# Reshaping a nanobody against LAMTOR5

LAMTOR5 is a small subunit of Ragulator, the lysosomal complex that takes part in amino acid signalling to mTORC1.

Target sequence: MDRECFRMPSGRWAASRMKNPSIVGVLCTDSQGLNLGCRGTLSDEHAGVISVLAQQAAKLTSDPTDIPVVCLESDNGNVMIQKHDGITVAVHKMAS

The starting binder was a 120-residue nanobody: DVQLVESGGGLVQAGGSLGLSCAASGTLRKNSSVGWYRQAPGKQREMVATSYSEDETNYADSAKGRFTISRDNAKNTVYLQMNSLKPEDTAVYYCNYLGLGPSLKEYNYWGQGTQVTVSS

Folding the sequences together gives this model.
């Protein structure tokens, strides 16, 4: 997962991710589900559920250095979600 | 359900122009990805242009500088202006609407396609 959200203003990070033609949505949230930046198919309405999914997934590993990736697969693509250091990143990608 | 209907395809000579339109049933949300894809015979479907919001667009390298996507939310319609057409642009062009519901359920709709044929 891309962690550049901390290194750039959240809007610029989201715009940079959307230059990849397979990526159709991006979102970055803090640990409380506050939207730090989004573009495309992902928006404010998704921030809470994405943050909760990442938090619950973290409870499934016994090693705090083993950072899970949640992947919501569909026929048309996926949403990949990963939390690291209090920041959760979600990327919505179309299947080729 | 959203239904998408493309129009504007046809036969055009190389160097010519065509405008495609895609009318959608229902209201398209501003945060949805709408756009144009194409599929030539024997090839995989490829992105041509997408619009994520009023001012956010993305183009395939093959389309940059020649094609322009635009969006009229009041008419629920998305457009693709294609200029300087080449025989390589010959394909069926599909309109696409892609969104995520509040629970991350994916909603993905495609039109039936419109044929664009560019002759030399």

The site on the target included a helical face bearing Glu45, His46, Val49 and Ile50, strand residues such as Val24, Arg39, Leu72, Val79, His92 and Met94, and loops around Pro21, Thr41 and Asn76. Numbering is sequential along each chain and follows no antibody scheme.

All structures and binding outcomes here were computed, and none was measured. Each design changed the incumbent, the best nanobody up to that point, and was compared with it.

## 1. S33A + E56D

Binder Ser33, in CDR1, grazed target Val24 and Thr41, while Glu56 in CDR2 formed a salt bridge with target Arg39. The design was predicted to bind better and became the incumbent. Ala33 packed on Val24, and the shorter Asp56 kept the salt bridge. A methyl group may suit that valine better than a hydroxyl, though neither change was tried alone.

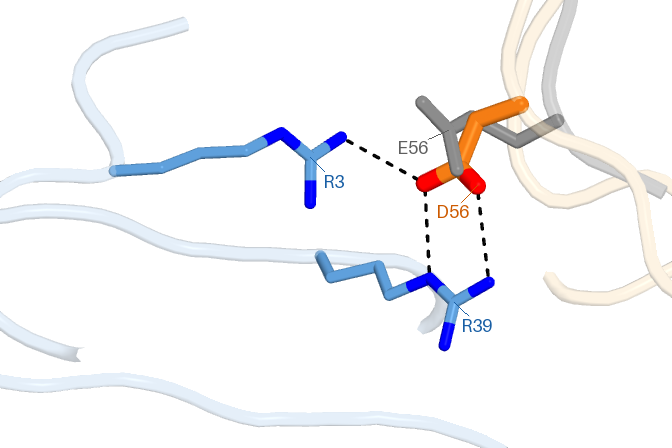
E56D near target Arg3 and Arg39, with the old side chain gray, the new one orange and target residues blue. Throughout, dashed lines are the polar contacts of just the one model drawn; a bond that most other predictions lack is treated as absent in the text.

## 2. L100W + L104F

Both leucines lay in CDR3. Leu100 packed against target Thr41, Leu42, His46 and His92, its backbone hydrogen-bonded to His46, and Leu104 covered target His46, Val49, Ile50 and Leu72. Predicted affinity fell sharply, and no reliable pose emerged. One or both aromatic rings were probably too bulky for the space.

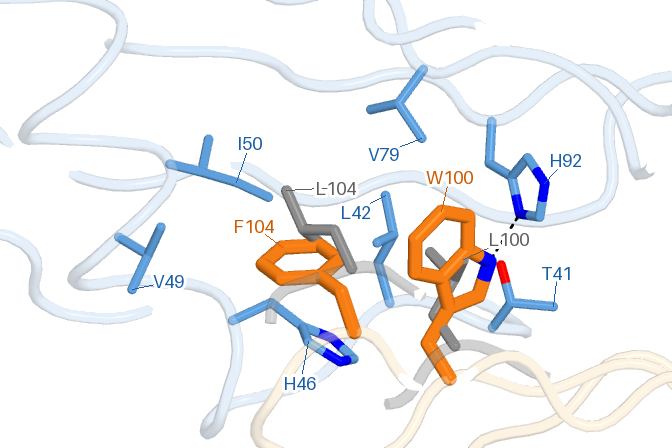
L100W + L104F among target Leu42, His46, Ile50 and His92.

## 3. L100Q + P102N

Binder Leu100 sat between target Leu42 and the two histidines, whereas Pro102 only brushed the target helix at Glu45, His46 and Val49. This design was far inferior by the score, and its placement was uncertain. Glutamine may have weakened the nonpolar packing, or losing the proline may have loosened CDR3.

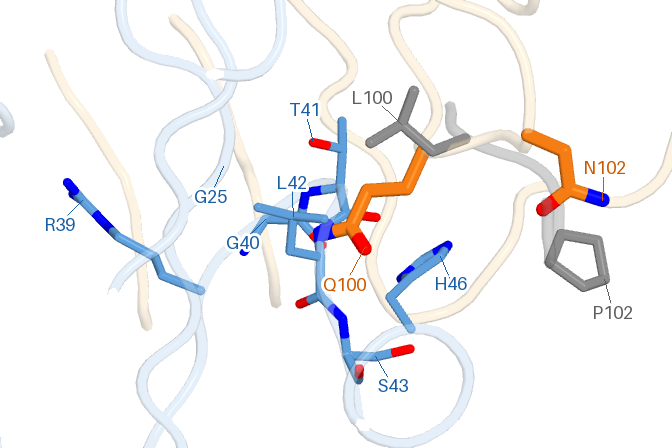
L100Q + P102N overlaid on the earlier pose, near target Thr41, Leu42 and His46.

## 4. L104D

Binder Leu104 lay on the largely hydrophobic target patch of Val49, Ile50 and Leu72. This single change was computed to be strongly unfavorable, leaving no trustworthy complex. Burying a carboxylate there would presumably cost its hydration and offer little in return.

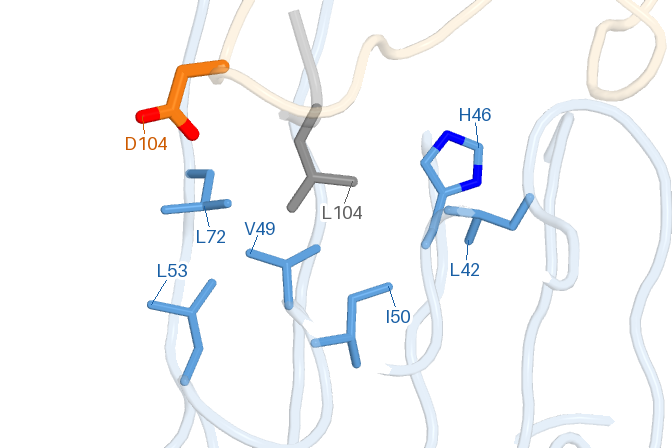
L104D overlaid on the earlier pose, beside target Val49, Ile50 and Leu72.

## 5. Y52W

Binder Tyr52, in CDR2, packed on target Val24, Arg39 and Gly40 and hydrogen-bonded to the Ile23 backbone. The modelled interface deteriorated. Tryptophan kept the packing but lost the hydrogen bond, and binder Asp56, Glu106 and Trp110 lost packing on target Arg39, His92 and Met94, respectively. The larger ring may have nudged the nanobody out of place.

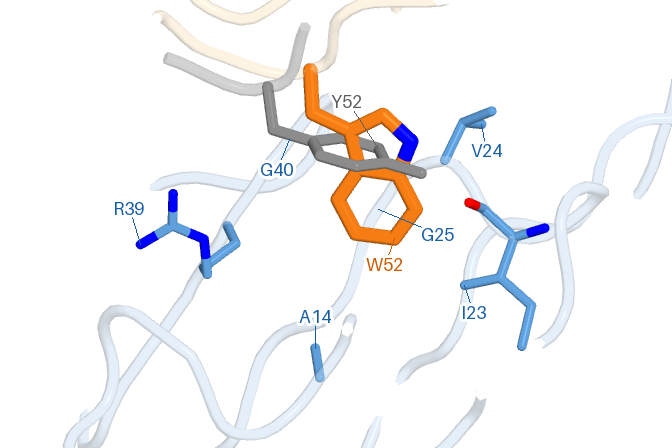
Y52W against target Ile23, Val24, Arg39 and Gly40.

## 6. A33I + Y52L

Binder Ala33 and Tyr52 both touched target Val24, with the tyrosine also reaching Ile23, Arg39 and Gly40. Predicted affinity was essentially unchanged, so the incumbent stayed. Ile33 added contact with target Thr41, while Leu52 gained Met18 but gave up Val24 and the Ile23 hydrogen bond. Gains and losses may have cancelled.

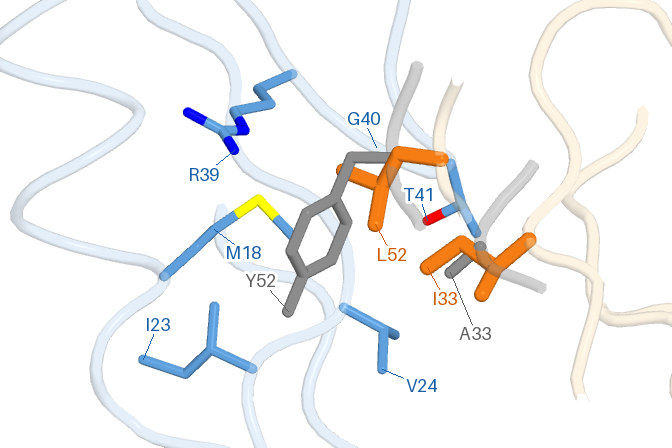
A33I + Y52L near target Met18, Val24, Arg39 and Thr41.

## 7. L100K + E106L

Binder Leu100 packed on target Leu42, His46 and His92, and Glu106, also in CDR3, hydrogen-bonded to target Ser74, Asn76 and His92. The design was predicted to bind much worse and could not be placed with confidence. It put a charge at a packing position and removed a polar network, and either might have been enough.

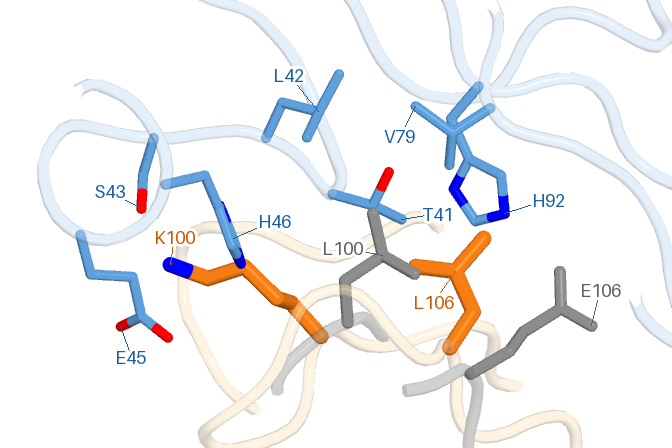
L100K + E106L overlaid on the earlier pose, near target Leu42, His46 and His92.

## 8. N31H + Y52Q

Binder Asn31, in CDR1, hydrogen-bonded to target Ser43, and Tyr52 to the target Ile23 backbone. By the score this design was about level with the incumbent, which was retained. His31 merely packed on Ser43, while Gln52 preserved the tyrosine's packing and hydrogen-bonded to target Arg39 instead. Neither original hydrogen bond seemed indispensable.

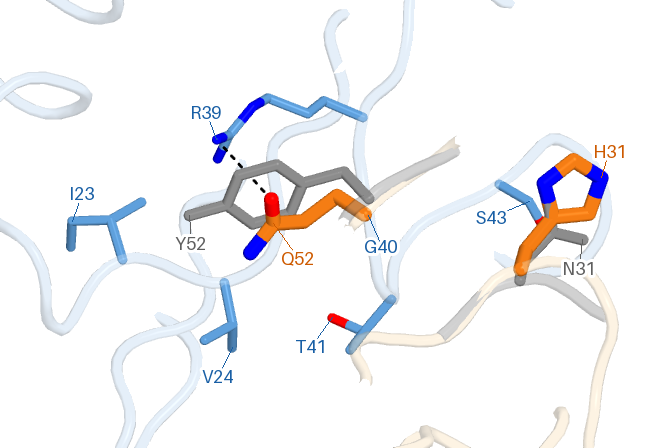
N31H + Y52Q near target Ile23, Arg39 and Ser43.

## 9. L104I

Binder Leu104 spanned target His46, Val49, Ile50 and Leu72. Its isomer was computed to be unfavorable. Ile104 kept His46 and Ile50 but lost Val49 and Leu72, and binder Leu100 stopped packing on His46. Branching closer to the backbone apparently fitted less well, so shape seemed to matter along with hydrophobicity.

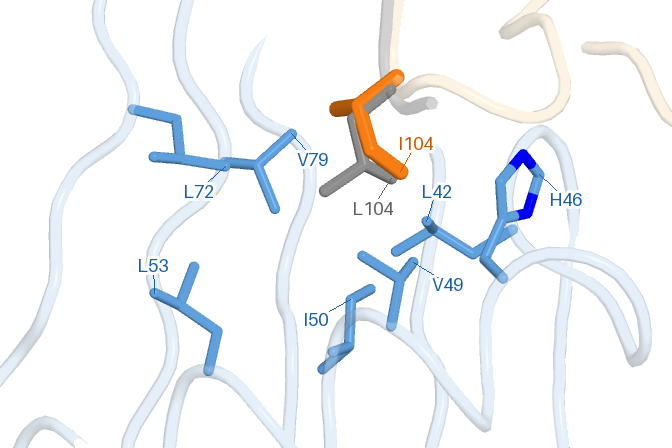
L104I beside target His46, Val49, Ile50 and Leu72.

## 10. P102L + L104Y

Binder Pro102 skimmed the target helix around His46 and Val49, on which Leu104 packed directly. Predicted affinity dropped steeply, with no dependable binding mode. Tyrosine may have crowded the leucine's patch, although the lost proline could also have contributed.

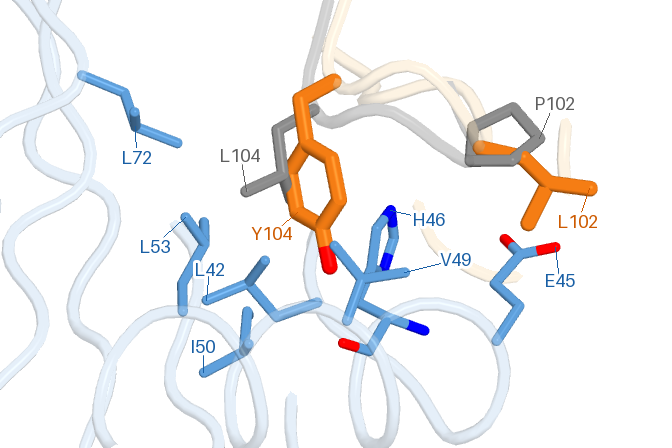
P102L + L104Y along target Glu45, His46, Val49 and Ile50.

## 11. L100P + N108D

Binder Leu100 met target His46 through both side chain and backbone, and Asn108 in CDR3 hydrogen-bonded to target Asn76. The result was far inferior by the score, and the pose was unresolved. Proline lacks an amide hydrogen and constrains the backbone, which may have distorted the loop, but the effect of the new charge at 108 could not be separated.

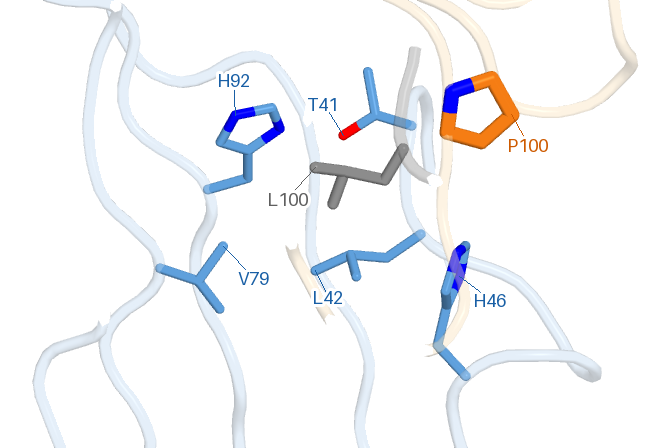
L100P overlaid on the earlier pose, among target Thr41, Leu42, His46 and His92.

## 12. N58R

Binder Asn58, in CDR2, made only glancing contact with target Pro21. The modelled interface improved, and this design became the incumbent. Arg58 packed on target Met18 and hydrogen-bonded to the backbones of Met18 and Ile23, while binder Tyr52 lost its own bond to Ile23. Arginine's length probably let it reach carbonyls that asparagine could not.

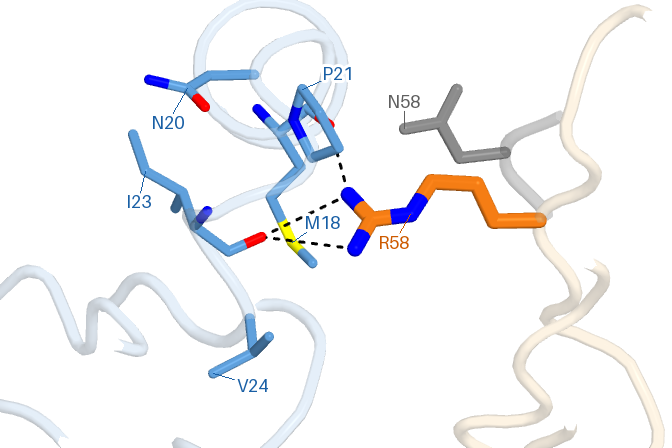
N58R near target Met18, Pro21 and Ile23.

## 13. L100P

In the new incumbent, binder Leu100 touched target Val79 as well as Thr41, Leu42, His46 and His92. Proline alone was predicted to bind far worse, again without a credible pose. The loss in design 11 therefore need not have involved N108D. Lost leucine packing, a strained loop or both were the likely causes.

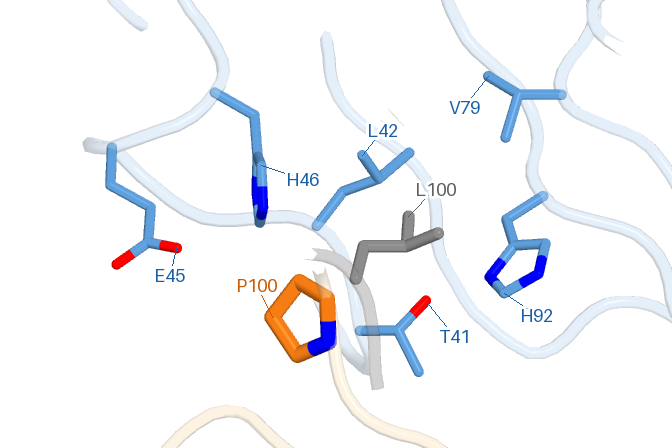
L100P overlaid on the earlier pose, near target Leu42, His46, Val79 and His92.

## 14. L98V + G101S

In CDR3, binder Leu98 packed on target Val24, Thr41, His92 and Met94, and the Gly101 backbone hydrogen-bonded to target His46. The pair was superior by the score and was carried forward. Val98 touched only Thr41 and Met94, and Ser101 kept the backbone bond. Binder Ala33 regained packing on target Val24, lost in design 12, and Arg58 traded its bond to target Ile23 for one to the Lys19 backbone. These contacts did not clearly explain the gain or show which change produced it.

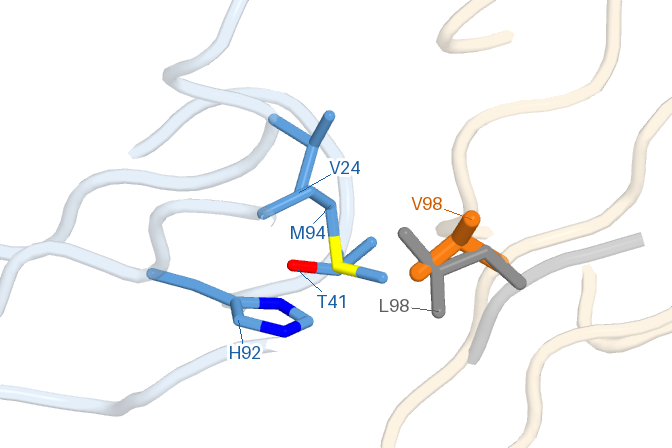
L98V beside target Val24, Thr41, His92 and Met94.

## 15. L100W + L104V

Binder Leu100 and Leu104 both packed on target His46, the first extending to Val79 and His92, the second to Ile50 and Leu72. The combination was computed to be highly unfavorable and gave no convincing pose. Shrinking one side chain did not make up for enlarging the other, perhaps because valine shares isoleucine's early branching.

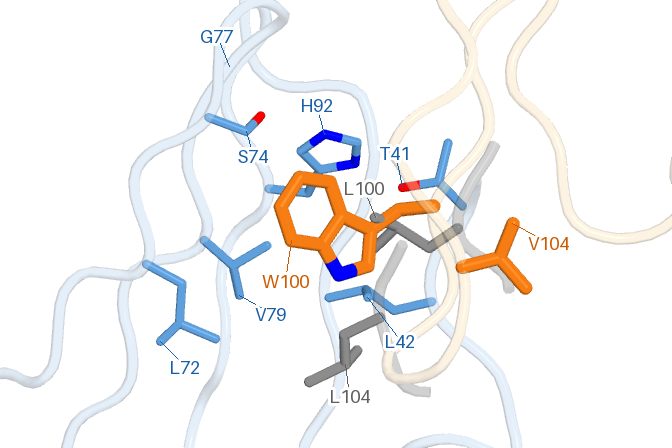
L100W + L104V near target Leu42, Leu72, Val79 and His92.

## 16. D56V + S101W

Binder Asp56 held the salt bridge to target Arg39, and Ser101 the backbone bond to target His46. Predicted affinity fell a long way, and the complex was too uncertain to interpret. Valine could not pair with the arginine, and tryptophan may have crowded CDR3 against the target helix.

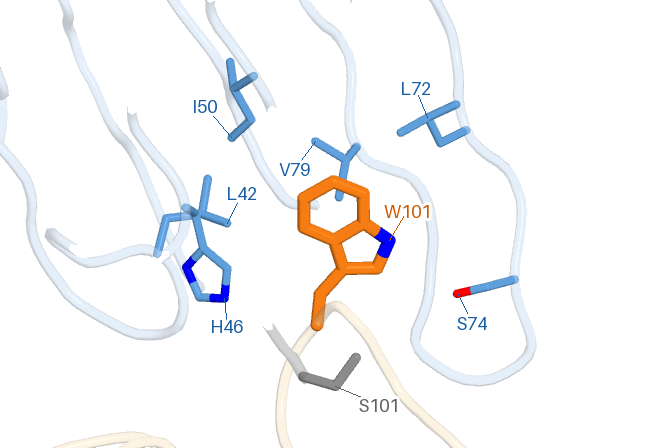
S101W near target Leu42, His46, Ile50 and Leu72.

## 17. V98F + L100N

Binder Val98 rested on target Thr41 and Met94, beside the recess occupied by Leu100. The modelled interface deteriorated greatly. Phe98 added contacts with target Val24, Asn76 and His92, and Asn100 gained hydrogen bonds to His92 and the Thr41 backbone but stopped packing on Thr41, Leu42, Val79 and His92. The polar bonds probably failed to replace that packing, though the phenylalanine may share the blame.

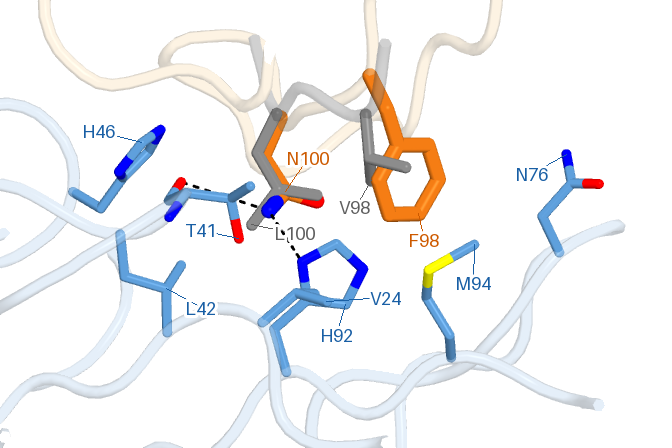
V98F + L100N among target Thr41, Leu42, His46, His92 and Met94.

## What LAMTOR5 wants from a binder

The best overall was design 14, carrying S33A + E56D + N58R + L98V + G101S. It had a confidently modelled interface and was predicted to bind far better than the start.

Final sequence: DVQLVESGGGLVQAGGSLGLSCAASGTLRKNSAVGWYRQAPGKQREMVATSYSEDDTRYADSAKGRFTISRDNAKNTVYLQMNSLKPEDTAVYYCNYVGLSPSLKEYNYWGQGTQVTVSS

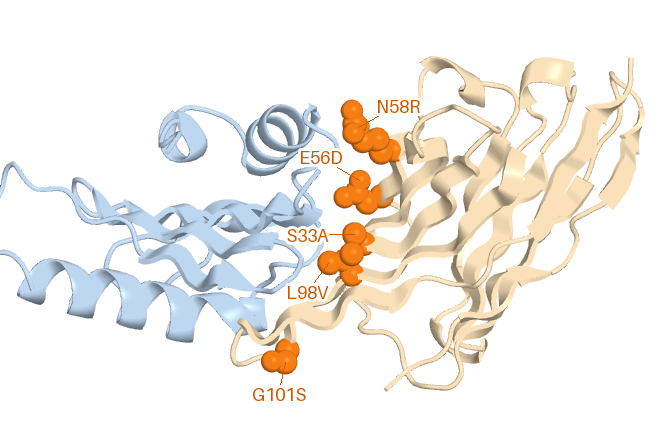
The final complex, with the target pale blue, the binder pale orange and side chains that differ from the start as orange spheres.

The predictions favored leucine at binder positions 100 and 104, the first against target Leu42, His46, Val79 and His92, the second on His46, Val49, Ile50 and Leu72. Every design that replaced either was predicted to bind worse, although only L100P, L104D and L104I were tried alone.

Around this core, the favored design had small residues at binder positions 33, 98 and 101, and an arginine at 58 reaching the target backbone near Lys19. It also kept Asp56 paired with target Arg39, Arg29 paired with target Glu45, and Glu106 hydrogen-bonded to target Ser74 and His92, though none of these interactions was removed in isolation. Binder position 52 accepted leucine or glutamine in paired changes.

The predictions argued against tryptophan at 52, proline at 100, and aspartate or isoleucine at 104. Less directly, they disfavored aromatic or polar replacements for either core leucine, even when these added hydrogen bonds.